# Shaping a nanobody against an integrase SAM-like domain

The target, a bacterial integrase SAM-like N-terminal domain-containing protein: MSKNIYRGPFKDNLQSYIELKRAVGYKFDTEESNLERFDRFMLQKHPEATALTKEIVLDWCNKKTYEARANQLCRASLIRQFGKYLDSIGIEAYVIPKGYYESFLFRTKRFSSGLEQDISPFA

The starting nanobody: EVQLVESGGGLVQTGDSLRLSCAASGSTVSSGIMAWFRQAPGKQRELVARVKSNGDTGYADFAKVRFTISRDTAKQTVYLQMSSLRPEDTAVYYCAVFTSSGAYWGQGTQVTVSS

This is the structural model for those sequences.
């Protein structure tokens, strides 16, 4: 098992989530790096959080300056899946709806990690 | 802290059935996910099955037909009923619990299926 690199309020849950994903065969390297950025965001802005609230999720997902829409969608998909994990282990979590940042008129390809469908045995 | 004790492994013949048990202790277990993983010699550990606190189950493709996971919330125990065992099922089987306080793993129980 990798040693825990996370420092924020969800550090143990982030570690266990990644352990679970890797135990079922995902490489999860890009996702680990993105979750590290989420961890720093939480440490800086919400260090005492005990729940993944709607306010926190939307603050995390807000489009960054110079960020491509595809990167924003990737960050939203990642936190949606982490939110599902937290909910399944008894931690209050807002699960952002699939497609929240998509519209009929906005034709972007979904992130290629395979997270478009919720087919994981743990989803 | 969560502690896990697996039992039920052993040496069996092809076609036999075997039931694994894992008793868990700890206050966060009741809301957690309980799961079975296995690791054969020289292979990566892989999920066999998991069960959420609401009873929702999930299985790896190789396990969907032959294995059944179940959970006794009163005893904080998870079971894996394995039927029609094959030599390729030979592995150390690990109980795991994913809770709000972290992930916990048992020491493993050996299952050996002879031809």

The site centers on helical surfaces of the target, running from Asp12 to Val24 and from Tyr85 to Ile89, with adjoining loops and a tail around Pro121. The nanobody meets it with its three binding loops (CDR1, CDR2 and CDR3) and part of its framework. Numbering is sequential along each chain and follows no antibody scheme.

All structures and outcomes here are computed rather than measured, so they may be mistaken. Each round makes replacements in the baseline, the best nanobody so far, and compares the result with it.

## CDR3 against the target's helices

Would you class S100R + S101R + A103G as affinity-enhancing, affinity-reducing or neutral? It is predicted to be strongly enhancing, and becomes the baseline. In CDR3, Arg100 keeps serine's backbone hydrogen bond to target Asn13 and its contact with Ile91. Arg101 only grazes target Asp12, and Gly103 eases away from target Ser16. Elsewhere, binder Gln44, Arg50 and Phe98 gain contacts with target Gly25, Phe122 and Tyr85, respectively. The whole nanobody may settle better, though no single replacement can take the credit.

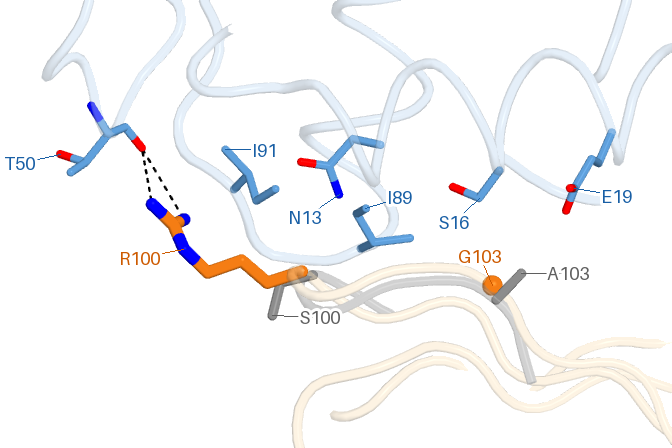
S100R and A103G near target Asn13, Ser16, Glu19 and Ile91, with old side chains gray, new ones orange and target residues blue. Here and below, any dashes link polar atoms that lie close in one sampled model; the text counts only contacts that most of the models share.

## CDR1 and its neighbors

Does T28G + I33L + S53A reduce predicted binding? Yes, so the baseline stays. Leu33 in CDR1 retains target Ser88 and Phe122 but loses Ile89, while positions 28 and 53 make no lasting contact before or after. Binder Lys52 gains a salt bridge to target Asp87, but Arg50 loses its hydrogen bond to the backbone of target Phe122.

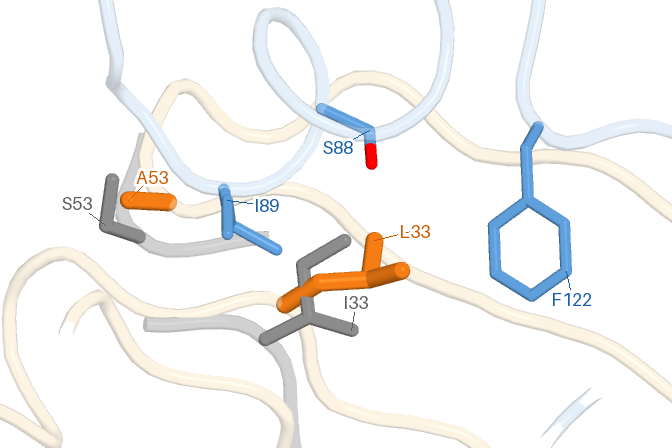
I33L and S53A with target Ser88, Ile89 and Phe122.

Is I33Y + F98A predicted to be the better binder? No, it is predicted to be far worse. Tyr33 hydrogen-bonds to the backbone of target Pro121 but gives up Ile89, and binder Arg50 loses its bonds to the tail. In CDR3, Phe98 lies against target Leu20, Tyr85 and Phe122, whereas alanine reaches only Tyr85, probably leaving a hydrophobic patch poorly covered.

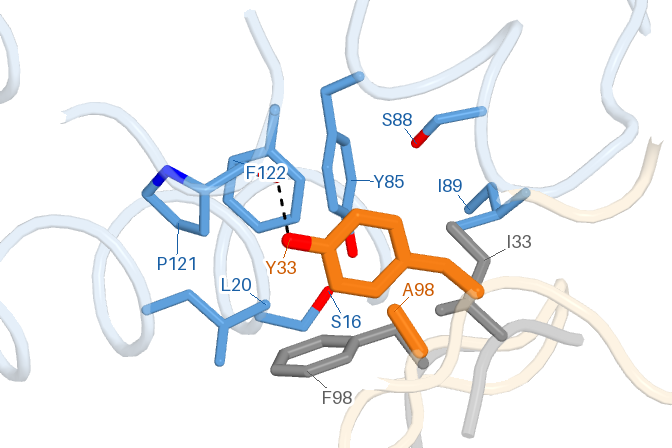
I33Y and F98A with target Leu20, Tyr85, Ser88, Ile89, Pro121 and Phe122.

What is the net effect of T28G alone? A large loss in binding is predicted. Neither residue at this CDR1 position holds on to the target, although binder Arg50 again loses its bond to target Phe122. Direct contacts do not explain the drop; glycine may loosen the loop. This replacement could also account for the earlier loss with T28G + I33L + S53A.

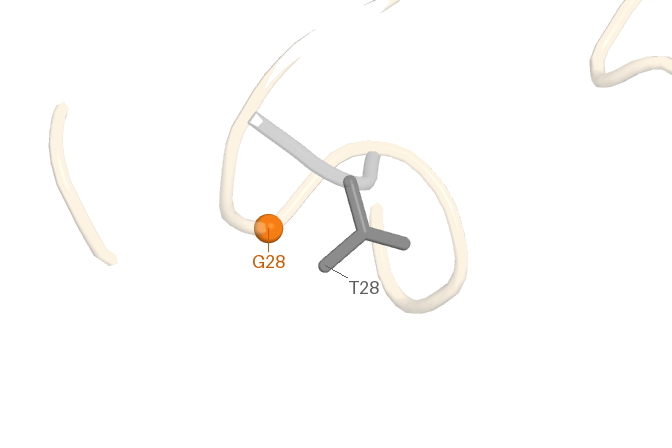
T28G, with no target residue close enough to be drawn.

## The CDR2 and CDR3 surfaces

Should we expect G58V + G103Y to keep, gain or lose binding? It is likely to lose a great deal. Gly58 in CDR2 skims target Pro121, and Gly103 skims target Ser16 and Glu19. The variant cannot be placed reliably on the target, so its contacts are unknown. Either larger side chain might crowd the space a glycine leaves free.

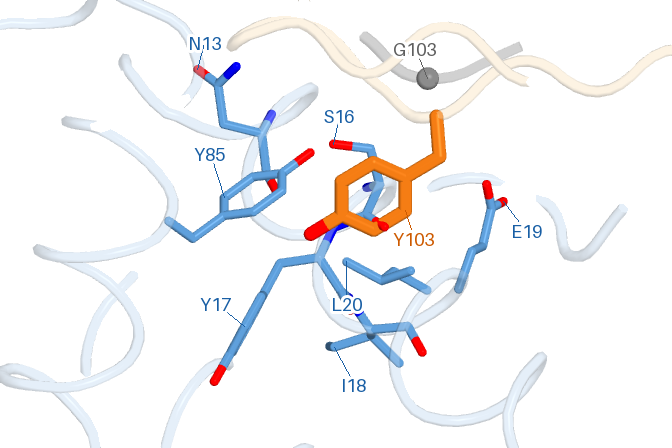
G103Y laid onto the earlier design's pose, near target Ser16, Tyr17, Glu19 and Leu20.

Is F98V affinity-enhancing, affinity-reducing or neutral? It is predicted to be strongly reducing, and no dependable binding arrangement emerges. Valine is hydrophobic too, but probably too short to span target Leu20, Tyr85 and Phe122 as the ring does. This time the loss belongs to position 98 alone.

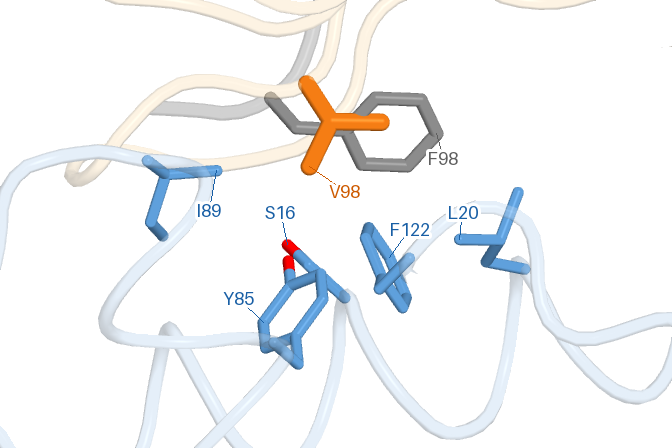
F98V with target Ser16, Leu20, Tyr85, Ile89 and Phe122.

Does G58F + Y59E + R100H weaken binding? Yes, the prediction is that it does. His100 preserves arginine's backbone bond to target Asn13 and its contact with Ile91, while both CDR2 positions lose their faint touch on target Pro121. Such small differences leave the cause unclear.

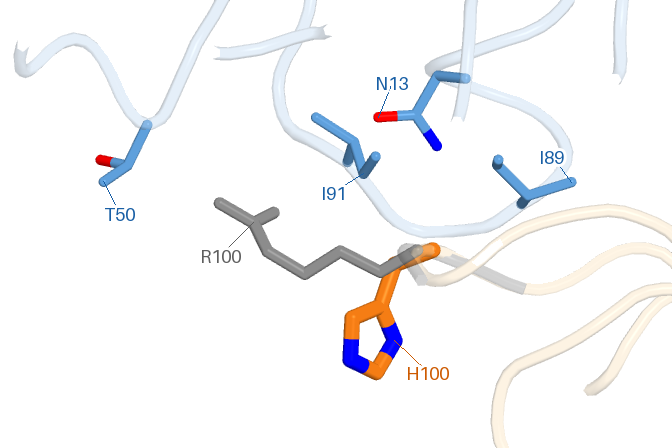
R100H with target Asn13, Thr50, Ile89 and Ile91.

Is R50F predicted to bind better? No, it is predicted to bind worse. Arg50 in CDR2 hydrogen-bonds to the backbone of target Pro121 and Phe122. Phenylalanine rests against both, and against Ser120, but its ring cannot donate those bonds. Binder Leu47 also loses target Pro121. Nonpolar contact seems a poor trade for polar bonds to this stretch of backbone.

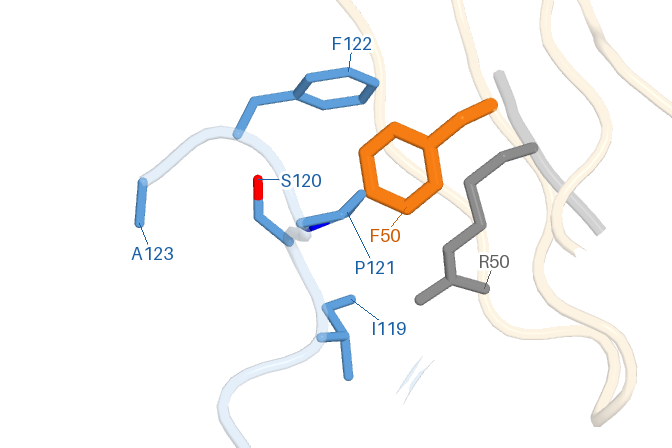
R50F beside the target's tail, from Ile119 to Ala123.

What net effect does T99R + G102S + G103A have? A net loss in binding is predicted, and the nanobody sits differently. These CDR3 positions originally brush target Asp12, Asn13, Ser16, Glu19 and Ile89. Now Arg99 brushes target Val24, and Ser102 and Ala103 brush target Ser120. The bulkier loop may not fit its former seat.

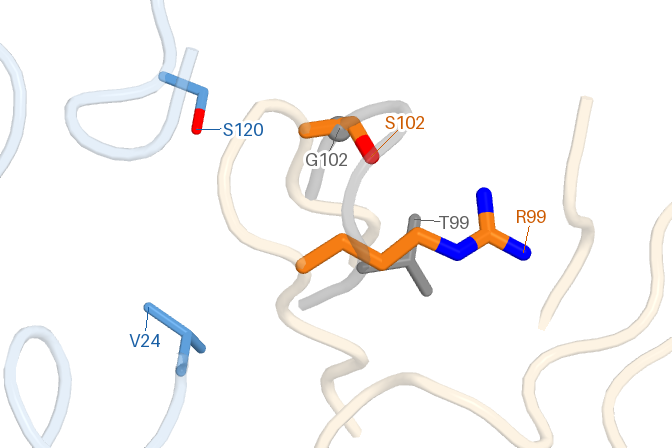
G102S and T99R near target Val24 and Ser120, with the old binder laid onto the new pose.

Is G102N expected to keep, gain or lose binding? It is expected to lose heavily, and its placement on the target is uncertain. Gly102 passes lightly over target Asp12 and Ser16. There may be little room for a side chain here, or CDR3 may need a bend that glycine makes most easily.

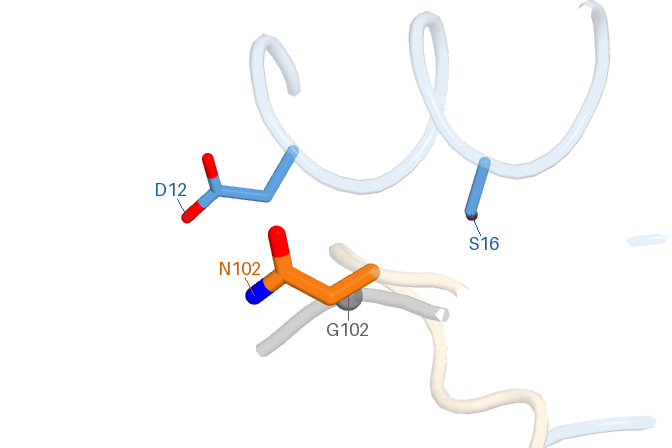
G102N laid onto the earlier design's pose, beside target Asp12 and Ser16.

## Around the target's Tyr85 to Ile91

How would you class the effect of I33V on affinity? It is predicted to be enhancing, and Val33 enters the baseline. Valine touches the same target residues as isoleucine: Ser88, Ile89 and Phe122. The contacts therefore do not explain the gain, though a slightly smaller hydrophobic side chain may fit more comfortably.

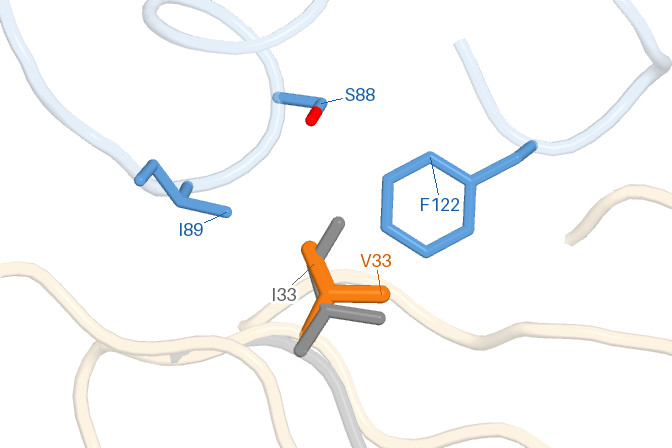
I33V with target Ser88, Ile89 and Phe122.

Does F98Y + R101Y reduce predicted binding? Yes, sharply. Tyr98 keeps target Leu20 and Phe122 but loses Tyr85, and Tyr101 lacks arginine's glancing contact with target Asp12. The nanobody shifts, separating its Val33 from target Ser88 and Ile89 and its Gln44 from target Gly25. The added hydroxyl at 98 may suit this nonpolar patch badly, but the two replacements are not tested apart.

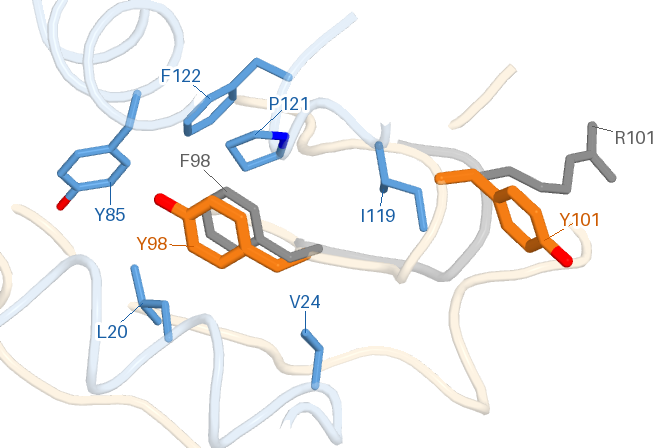
F98Y and R101Y near target Leu20, Tyr85 and Phe122, with the old binder laid onto the new pose.

Is R100T predicted to be the better binder? No, it is predicted to be comparable, and Arg100 stays. Threonine loses the hydrogen bond that arginine makes in this baseline to the backbone of target Gly90, yet keeps the Asn13 bond and the Ile91 contact. Because the Asn13 bond uses the binder's backbone, it plausibly tolerates different side chains.

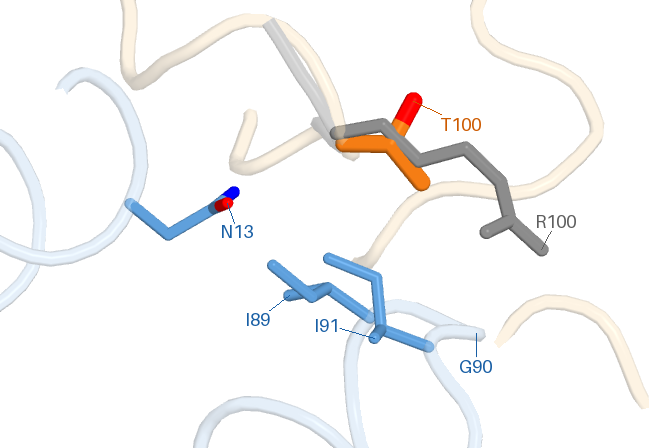
R100T with target Asn13, Ile89, Gly90 and Ile91.

What is the net effect of S31L + V33L? A net gain in binding is predicted, and both replacements join the baseline. Leu31 loses serine's slight touch on target Ile89, while Leu33 holds target Ser88 and Ile89 but releases Phe122. Binder Arg100 loses its bond to target Gly90. In return, binder Ser53 forms a backbone-to-backbone hydrogen bond with target Ser88, and framework Gln44 bonds to the backbone of target Ala23 and meets Val24. The benefit may come from this reseating, and cannot be assigned to either leucine.

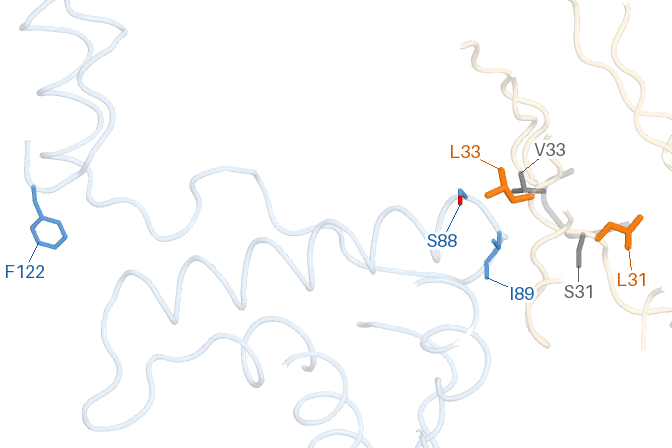
V33L and S31L with target Ser88, Ile89 and Phe122.

Would you expect S53L + R101K + G103N to keep, gain or lose binding? A large loss is likely. Ser53 in CDR2 bonds to the backbone of target Ser88 and Gly90 and lies against Ile89; leucine keeps none of this. Lys101 drifts from target Asp12, binder Leu33 loses target Ser88 and Ile89, and binder Phe37 loses target Leu20. New hydrogen bonds, including one from Asn103 to the backbone of target Ser16, apparently cannot compensate.

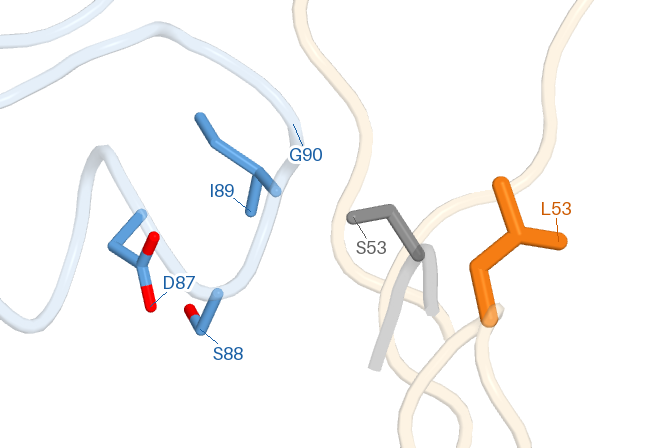
S53L beside target Asp87, Ser88, Ile89 and Gly90.

Is L33M + S53I + G102T affinity-enhancing, affinity-reducing or neutral? It is predicted to be strongly reducing. Met33 trades target Ile89 for Tyr85 and Phe122. Ile53 keeps the backbone-to-backbone bond with target Ser88 but lacks serine's hydroxyl and its bonds. Thr102 gains a hydrogen bond to target Ser16, yet binder Gln44 loses target Ala23 and Val24, and binder Thr99 loses its backbone bond to target Asn13. Local gains again seem to come at the expense of the wider fit.

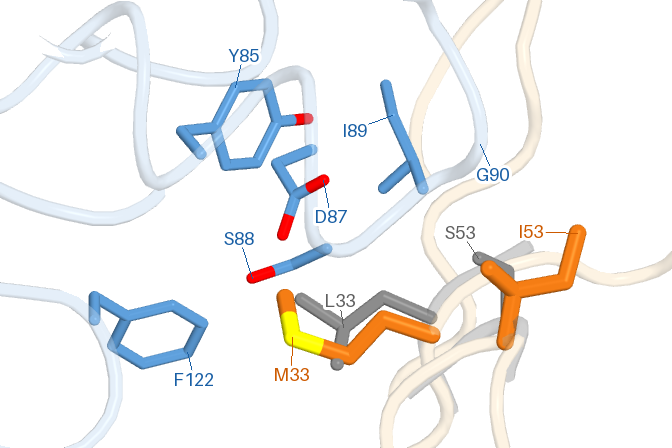
S53I and L33M with target Tyr85, Ser88, Ile89, Gly90 and Phe122.

## The whole interface

The best design carries S31L + I33L + S100R + S101R + A103G. It is predicted to bind far better than the starting nanobody, and its interface is modelled with confidence.

Its sequence: EVQLVESGGGLVQTGDSLRLSCAASGSTVSLGLMAWFRQAPGKQRELVARVKSNGDTGYADFAKVRFTISRDTAKQTVYLQMSSLRPEDTAVYYCAVFTRRGGYWGQGTQVTVSS

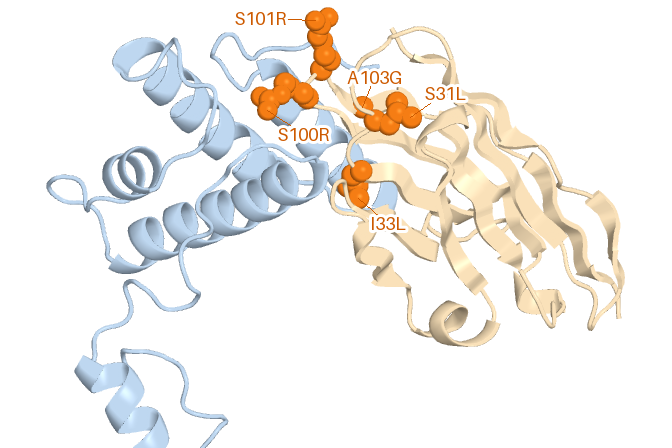
The whole final complex, with the target pale blue, the binder pale orange and side chains that differ from the start as orange spheres.

The predictions favor a hydrophobic center, with binder Phe98 against target Leu20 and Tyr85, and framework Phe37 and Trp105 covering target Leu20, Ala23 and Val24. Position 33 suits an aliphatic side chain that reaches target Ser88 and Ile89, either valine or, alongside Leu31, leucine.

Around that center, they favor a small polar Ser53 bonding to the backbone of target Ser88 and Gly90, Gln44 bonding to target Ala23, and the binder's backbone at 99 and 100 meeting target Asn13. Position 100 accepts arginine or threonine.

They argue against shrinking Phe98, putting glycine at 28 or swapping Arg50 for phenylalanine, even though positions 28 and 50 make no steady contact in the final complex. Glycine is the safest choice at 102 and probably at 103, and bulky hydrophobic residues at 53 appear unwelcome, although the evidence at 53 and 103 comes only from combined replacements. Above all, they disfavor new contacts that pull the nanobody away from the target's helices.